Target, a HutD-family protein from Alcaligenaceae: METTLHYIPASDLHATPWKNGGGSTKEVFSYPPQSDFETFSWRISIAAVEQAGPFSSFPGIDRHIVLIAGQSMVLHHLNAERSHRLLPFQPFAFAGEDAIECELPTGPTFDFNLMVRRSAGQGDVVCWHQPHQEKLRMGHYVFHSAQGNHSLTLDQQHMPLKAGDSLYVTVSSTSSTLHSIPQSTDSALVVAHIQLLNP

Starting design, an 84-residue minibinder: SLKEEILELETDKKTAEEFLEFYKKNIKGMKNLELFRLLLKVGRKIVKKLREKGSEKDIEIAKELDKVAAEAIKEGSKKNFFER

Predicted complex (target, then binder):
Amino acid sequence: METTLHYIPASDLHATPWKNGGGSTKEVFSYPPQSDFETFSWRISIAAVEQAGPFSSFPGIDRHIVLIAGQSMVLHHLNAERSHRLLPFQPFAFAGEDAIECELPTGPTFDFNLMVRRSAGQGDVVCWHQPHQEKLRMGHYVFHSAQGNHSLTLDQQHMPLKAGDSLYVTVSSTSSTLHSIPQSTDSALVVAHIQLLNP
Amino acid sequence: SLKEEILELETDKKTAEEFLEFYKKNIKGMKNLELFRLLLKVGRKIVKKLREKGSEKDIEIAKELDKVAAEAIKEGSKKNFFER
């Protein structure tokens, strides 16, 4: 019943350059509102990764990354002697403690990042490329129109998303159904769902 | 300069053991972000070459280089040396 919606247009996002010049980050949302990097329970950002180099280590944070522009990125997990090639719209989960060096074999990329403080809850990320209907689970959702435009309908409320827009939804009951209809043939909607341990 | 020394690591002037000692000495205390990124980049190339050579000793040194890099990344992250 008490489902809430918060539209986040791409034009409201502001890129913050990294200190070393290797890229920039746009924060999409940080929960609770007004939290910072030390206090967030979960956080969604879009990074422009322009140069190879290390990722920061964030102990106690679970991370989910999705390549949303560019062709690939390689994440070298130095302690585990393994690598993962990240391809477009294939979510990849990893621990924030991991020591990671990033390579950009096909040049600069953009990625969608969900960070969840492990003590606060857990999250998952999926990508939808076709019309999709889903009964929303309790918790927090962020729908990000990563490629193309999407027409979202939550129950009877219609919410168009242009490419780059996001919609933040909080669900307090299981009665809400979301419909997503892509407005182009080569579309991608990134869907993050977060369940807090102590809501 | 230290930058010139780092760039020289890509030449064949040093043995793998000498490279490892230089790397250990310089990367964990590195305060210059651009030099840190450069040293990691050069180290990655050396690790790749060592793994391609494939001797037991080459692999041991490659593993130690990765371990040292991982430790340096974790320490830099604690000091907000990198970006988020």

The site on the target consisted mainly of loops and strands. One loop carried Trp18, Lys19 and Asn20, and another ran from Gln51 through Pro54 and Ser56 to Phe58. Leu78 and Asn79 lay in a helical segment, while strands supplied His76, Arg63, Asn113 and the acidic Glu81, Glu101, Glu103 and Asp111.

All structures and effects on binding described here were computed, and none was measured in an experiment. Each step edited the binder that was best at that point, called the template. The first template was the starting design, which could not be placed reliably on the target.

## Step 1: position 69

Ala69 to Val enlarged a side chain in the binder's fourth helix, where no contacts could yet be assigned. The variant scored below the template and was dropped. Its placement was also uncertain, so no contact explained the decline.

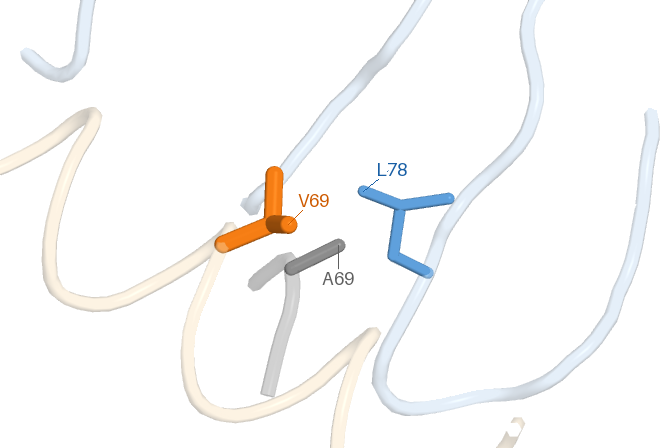
Ala69 to Val, with the old side chain in gray, the new one in orange and target Leu78 in blue. Only one of the repeated predictions is pictured each time, with dashes for its possible hydrogen bonds; a bond that most other predictions lack is treated as absent in the text.

## Step 2: position 44

Arg44 to Ser removed a long, positive side chain from the third helix, again without known partners on the target. Predicted affinity decreased, and arginine stayed. The serine variant had no dependable binding mode from which to infer a cause.

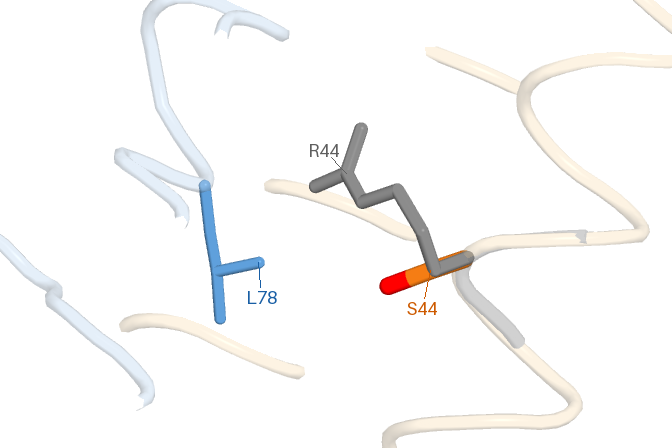
Arg44 to Ser with target Leu78, the old binder superimposed on the new pose.

## Step 3: position 66

Asp66 to Asn replaced a fourth-helix carboxylate, whose contacts were undefined, with a neutral amide of similar size. The result was a better predicted binder and became the template. The complex could now be modelled with confidence, and Asn66 lay against target Glu81 and hydrogen-bonded to it. Aspartate had probably been repelled by that glutamate, whereas an amide could donate a hydrogen bond.

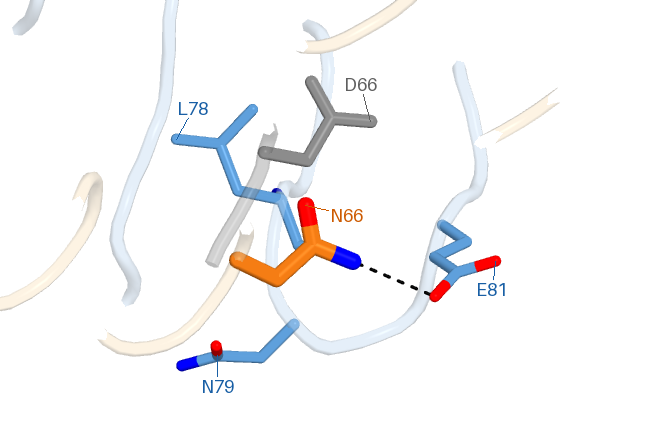
Asp66 to Asn with target Leu78, Asn79 and Glu81.

## Step 4: position 80

Asn80 to Gly removed a side chain in the binder's C-terminal loop that had no persistent partner on the target. The edit was predicted to be harmless but offered no gain and was not kept. Gly80 grazed target Lys19, and binder Arg37 stopped packing against target Gln51. The asparagine side chain apparently contributed little.

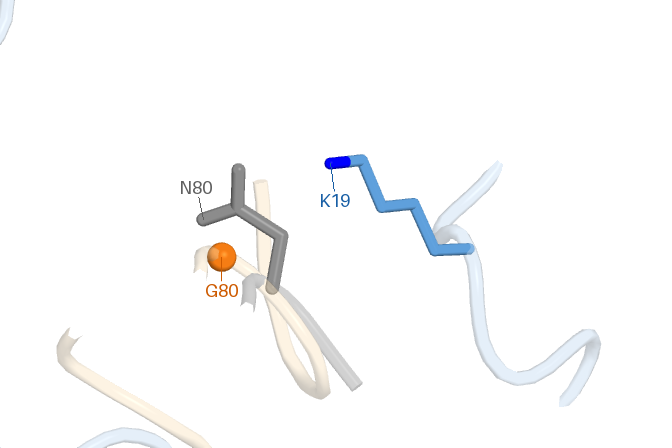
Asn80 to Gly with target Lys19.

## Step 5: position 67

Lys67 to Gln neutralized a fourth-helix residue that only brushed target Asn79. Predicted affinity was essentially unchanged, and the template stood. Glutamine made the same marginal contact, suggesting that the charge mattered little at this edge of the interface.

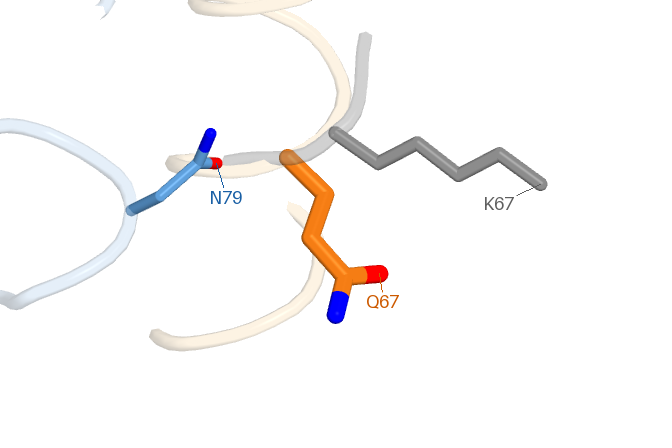
Lys67 to Gln with target Asn79.

## Step 6: position 73

Ile73 to Leu moved the branch point of a fourth-helix side chain that rested on target Pro54. This variant was a poorer predicted binder and was set aside. It no longer had a reliable placement. Because the two residues are equal in size and similarly hydrophobic, shape was the likely cause.

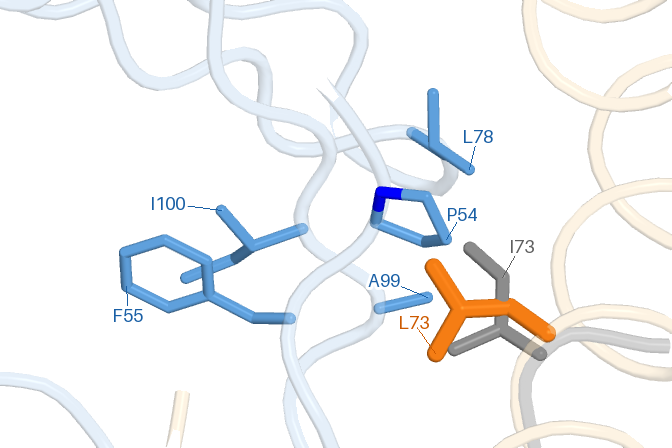
Ile73 to Leu with target Pro54, Phe55, Leu78, Ala99 and Ile100.

## Step 7: positions 69 and 84

Ala69 to Glu was combined with Arg84 to Leu. Ala69 had made slight contact with target Leu78. Arg84, the binder's last residue, had packed against target Trp18 and Phe55 and hydrogen-bonded to the target backbone at Gln51 and Ser56.

The pair scored far below the template and was discarded. No trustworthy pose remained. Glutamate may have been unwelcome beside a hydrophobic residue, and leucine lacked the reach and polar tip of arginine, but the two effects could not be separated.

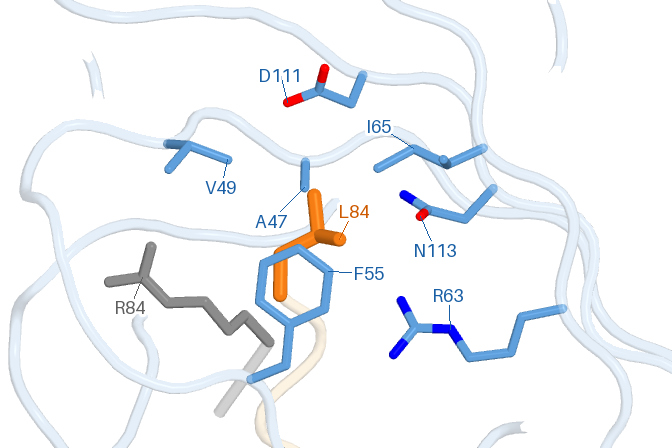
Arg84 to Leu with target Ala47, Val49, Phe55, Arg63, Ile65, Asp111 and Asn113.

## Step 8: positions 67 and 79

Lys67 to Gln was paired with Lys79 to Glu, both in the fourth helix. Lys67 had skimmed target Asn79, and binder Lys79 had no consistent target contact. Predicted affinity increased, and both edits entered the template.

Gln67 kept the glancing contact, and Glu79 found no regular partner. Since Lys67 to Gln alone had been neutral on the same template, the gain probably required Lys79 to Glu. Direct contacts did not explain it, although the charge reversal might have acted through longer-range electrostatics or the binder's own conformation.

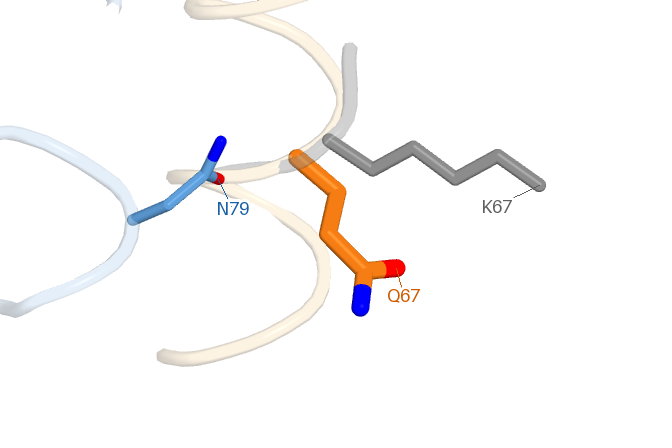
Lys67 to Gln in the doubly edited binder, with target Asn79.

## Step 9: position 44

Arg44 to His shortened a third-helix residue that lay against target His76 and formed salt bridges with target Glu101 and Glu103. The edit was predicted to be very harmful and was rejected. The binder's position became uncertain. Histidine, shorter and mostly uncharged, presumably could not bridge the acidic pair. Serine in step 2 had likewise lacked both length and charge.

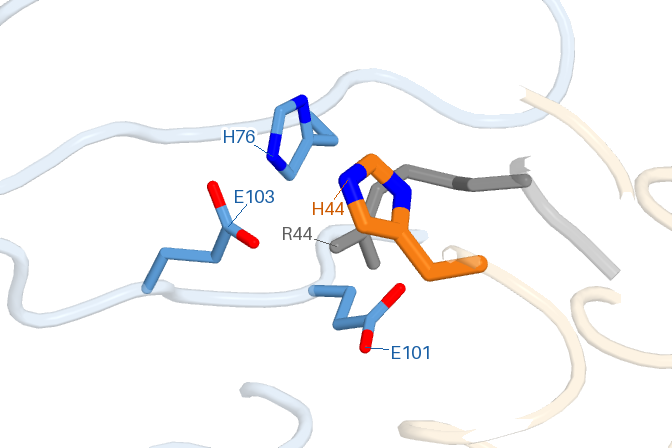
Arg44 to His with target His76, Glu101 and Glu103.

## Step 10: position 73

Ile73 to Leu was repeated on the newer template, in which isoleucine still sat against target Pro54. Predicted affinity decreased sharply, and isoleucine was retained. This time leucine could be placed, contacting target Pro54 and Ala99. Those contacts alone did not account for the loss, but a poorer steric fit would agree with step 6.

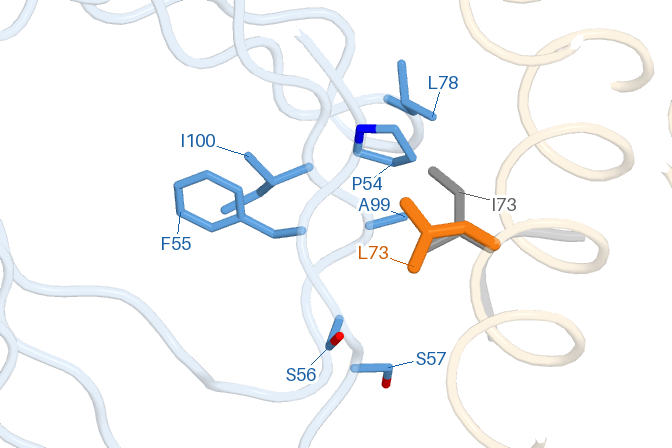
Ile73 to Leu with target Pro54 through Ser57, Leu78, Ala99 and Ile100.

## Step 11: position 82

Phe82 to Tyr added a hydroxyl to a ring in the C-terminal loop that packed against target Pro54. The variant scored about level with the template and was not adopted. Tyr82 leaned on target Ser56 and hydrogen-bonded to it through its own backbone, while binder Asn66 lost a hydrogen bond to the backbone of target Leu78. Either aromatic residue seemed acceptable, perhaps because gains and losses offset each other.

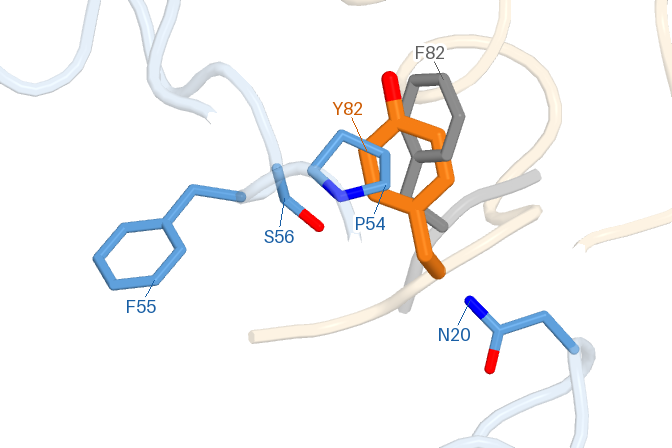
Phe82 to Tyr with target Asn20, Pro54, Phe55 and Ser56.

## Step 12: position 37

Arg37 to Ala cut a third-helix side chain back to a methyl group. The arginine had stretched along target Gln51, Ala52 and Gly53, hydrogen-bonding to Gln51 and the backbone of Ala52. The variant scored far above the template and replaced it.

Ala37 retained only the packing against target Ala52, and binder Leu33 gained contact with target Gln51. A small residue probably let the helix settle more comfortably against this loop. Arginine's hydrogen bonds may not have repaid the cost of confining and desolvating a long, charged side chain.

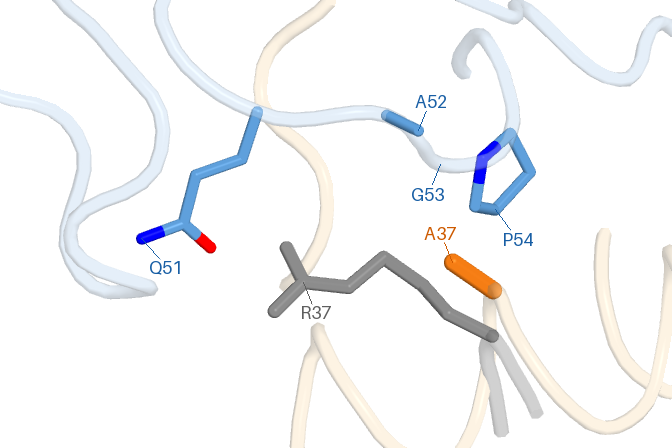
Arg37 to Ala with target Gln51, Ala52, Gly53 and Pro54.

## Step 13: position 73

Ile73 to Val removed one carbon from a side chain that now contacted both Pro54 and Ala99 of the target. The edit was predicted to be harmful and was not carried forward. Valine reached the same partners. Elsewhere, binder Asn66 gained packing against target Glu81, and binder Phe82 lost its packing against target Ser56. Together with the leucine variants, this suggested that the position needed both the volume and the branching pattern of isoleucine.

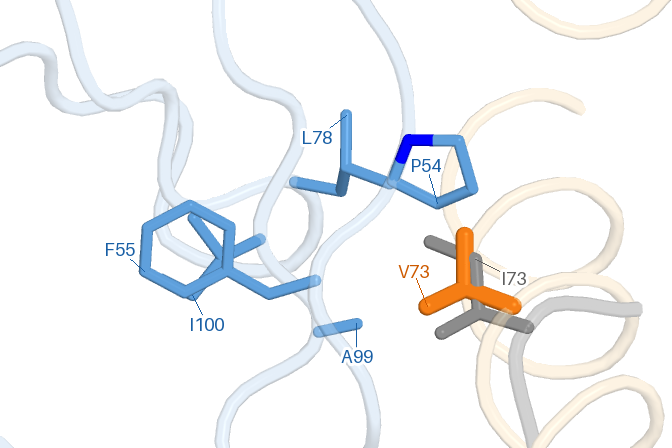
Ile73 to Val with target Pro54, Phe55, Leu78, Ala99 and Ile100.

## Step 14: position 83

Glu83 to Asn removed a negative charge from the C-terminal loop. The glutamate had lain against target Trp18 and Lys19 and hydrogen-bonded to the Lys19 backbone, while its own backbone bonded to target Ser56. Predicted affinity hardly moved, leaving the template as it was.

Asn83 gave up the Lys19 contacts, kept the others and added a bond from its backbone to target Trp18. Binder Val47 also met target Glu81, and binder Phe82 ceased to pack against target Ser56. The preserved contacts appeared to matter more here than the charge.

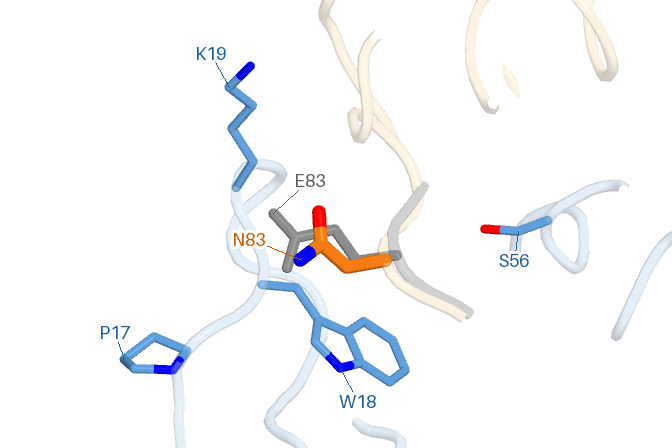
Glu83 to Asn with target Pro17, Trp18, Lys19 and Ser56.

## Step 15: positions 40 and 82

Leu40 to Asn and Phe82 to Thr made two hydrophobic residues polar. Leu40, in the third helix, had packed against target Pro54 and Glu101. Phe82 had rested on target Pro54 and Ser56, with its backbone bonded to target Asn20. The combination was a much poorer predicted binder and was dropped.

Asn40 hydrogen-bonded to target Glu101, and Thr82 bonded to target Ser56 and touched target Trp18 and Asn20, but neither contacted Pro54. Among other rearrangements, binder Arg44 lost its salt bridge to target Glu101, and binder Asn66 and Arg84 lost hydrogen bonds to target Leu78 and Arg63, respectively. The new polar contacts probably failed to make up for these losses and for uncovering the proline, although neither edit could be blamed individually.

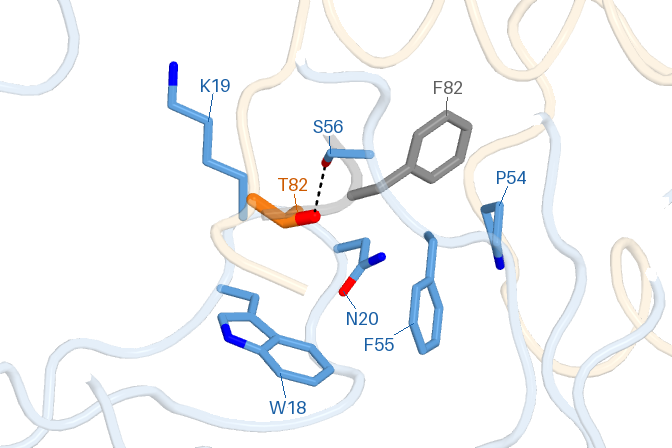
Phe82 to Thr with target Trp18, Lys19, Asn20, Pro54, Phe55 and Ser56.

## Step 16: position 77

Ser77 to Ala removed a hydroxyl from the fourth helix. The serine had fitted against target Ser56 and Ser57 and hydrogen-bonded to the backbone of Ser57. Predicted affinity decreased, so serine remained. Alanine preserved the packing but could not form that bond, the likeliest reason for the decline. Hydrogen bonds from binder Arg44 to target His76 and from binder Asn66 to the backbone of target Leu78 also disappeared.

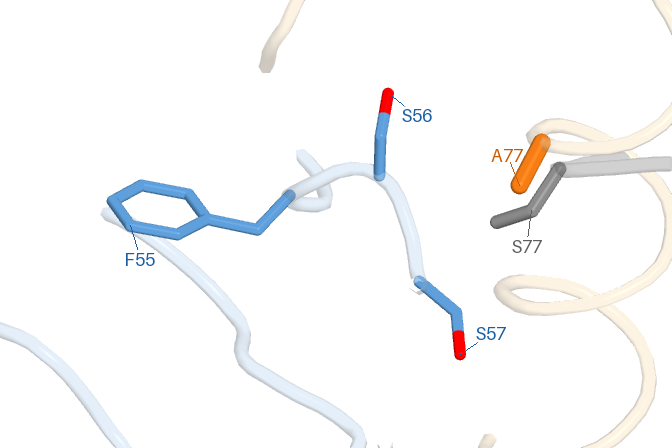
Ser77 to Ala with target Phe55, Ser56 and Ser57.

## The resulting design

The best design overall was the template from step 12, which carried Arg37 to Ala, Asp66 to Asn, Lys67 to Gln and Lys79 to Glu. It was a far better predicted binder than the start, with a confidently modelled interface.

Final sequence: SLKEEILELETDKKTAEEFLEFYKKNIKGMKNLELFALLLKVGRKIVKKLREKGSEKDIEIAKELNQVAAEAIKEGSKENFFER

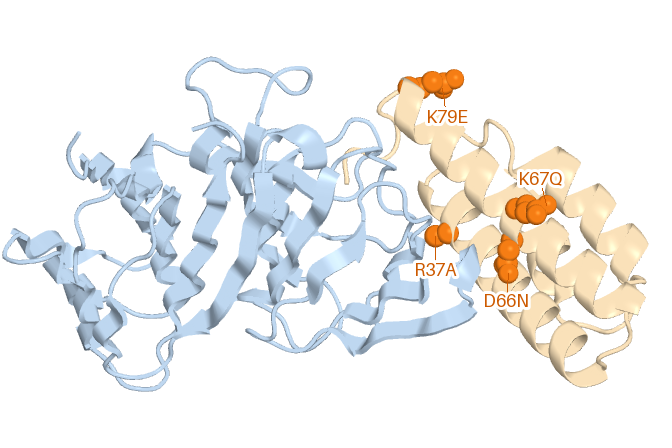
The whole final complex, with the target in pale blue, the binder in pale orange and side chains that differ from the start as orange spheres.

## What the predictions favored

The predictions favored a hydrophobic cover over target Pro54, formed by binder Phe36, Leu40, Ile73 and Phe82. Position 73 preferred isoleucine to leucine or valine, whereas position 82 accepted either phenylalanine or tyrosine. Small residues suited the same target loop on either side, with alanine at binder position 37 against Ala52 and serine at 77 bonding to the Ser57 backbone.

The target's acidic strands called for positive charge or neutral hydrogen-bond donors. Binder Arg44 bridged target Glu101 and Glu103, while binder Asn66 and the untested Arg51 engaged target Glu81. The binder's C-terminal loop made backbone hydrogen bonds to target Asn20 and Ser56. It ended in Arg84, which packed against target Trp18 and Phe55 and paired with target Asp111, although that arginine was never edited alone. Binder positions 67, 80 and 83 tolerated the replacements tried, and glutamate at 79 was favored alongside Gln67.

The predictions argued against an acid at binder position 66, a bulky arginine at 37, a shorter uncharged residue at 44 and loss of the hydroxyl at 77. Less certainly, they also disfavored enlarging Ala69 and trading the nonpolar cover of target Pro54 for hydrogen bonds.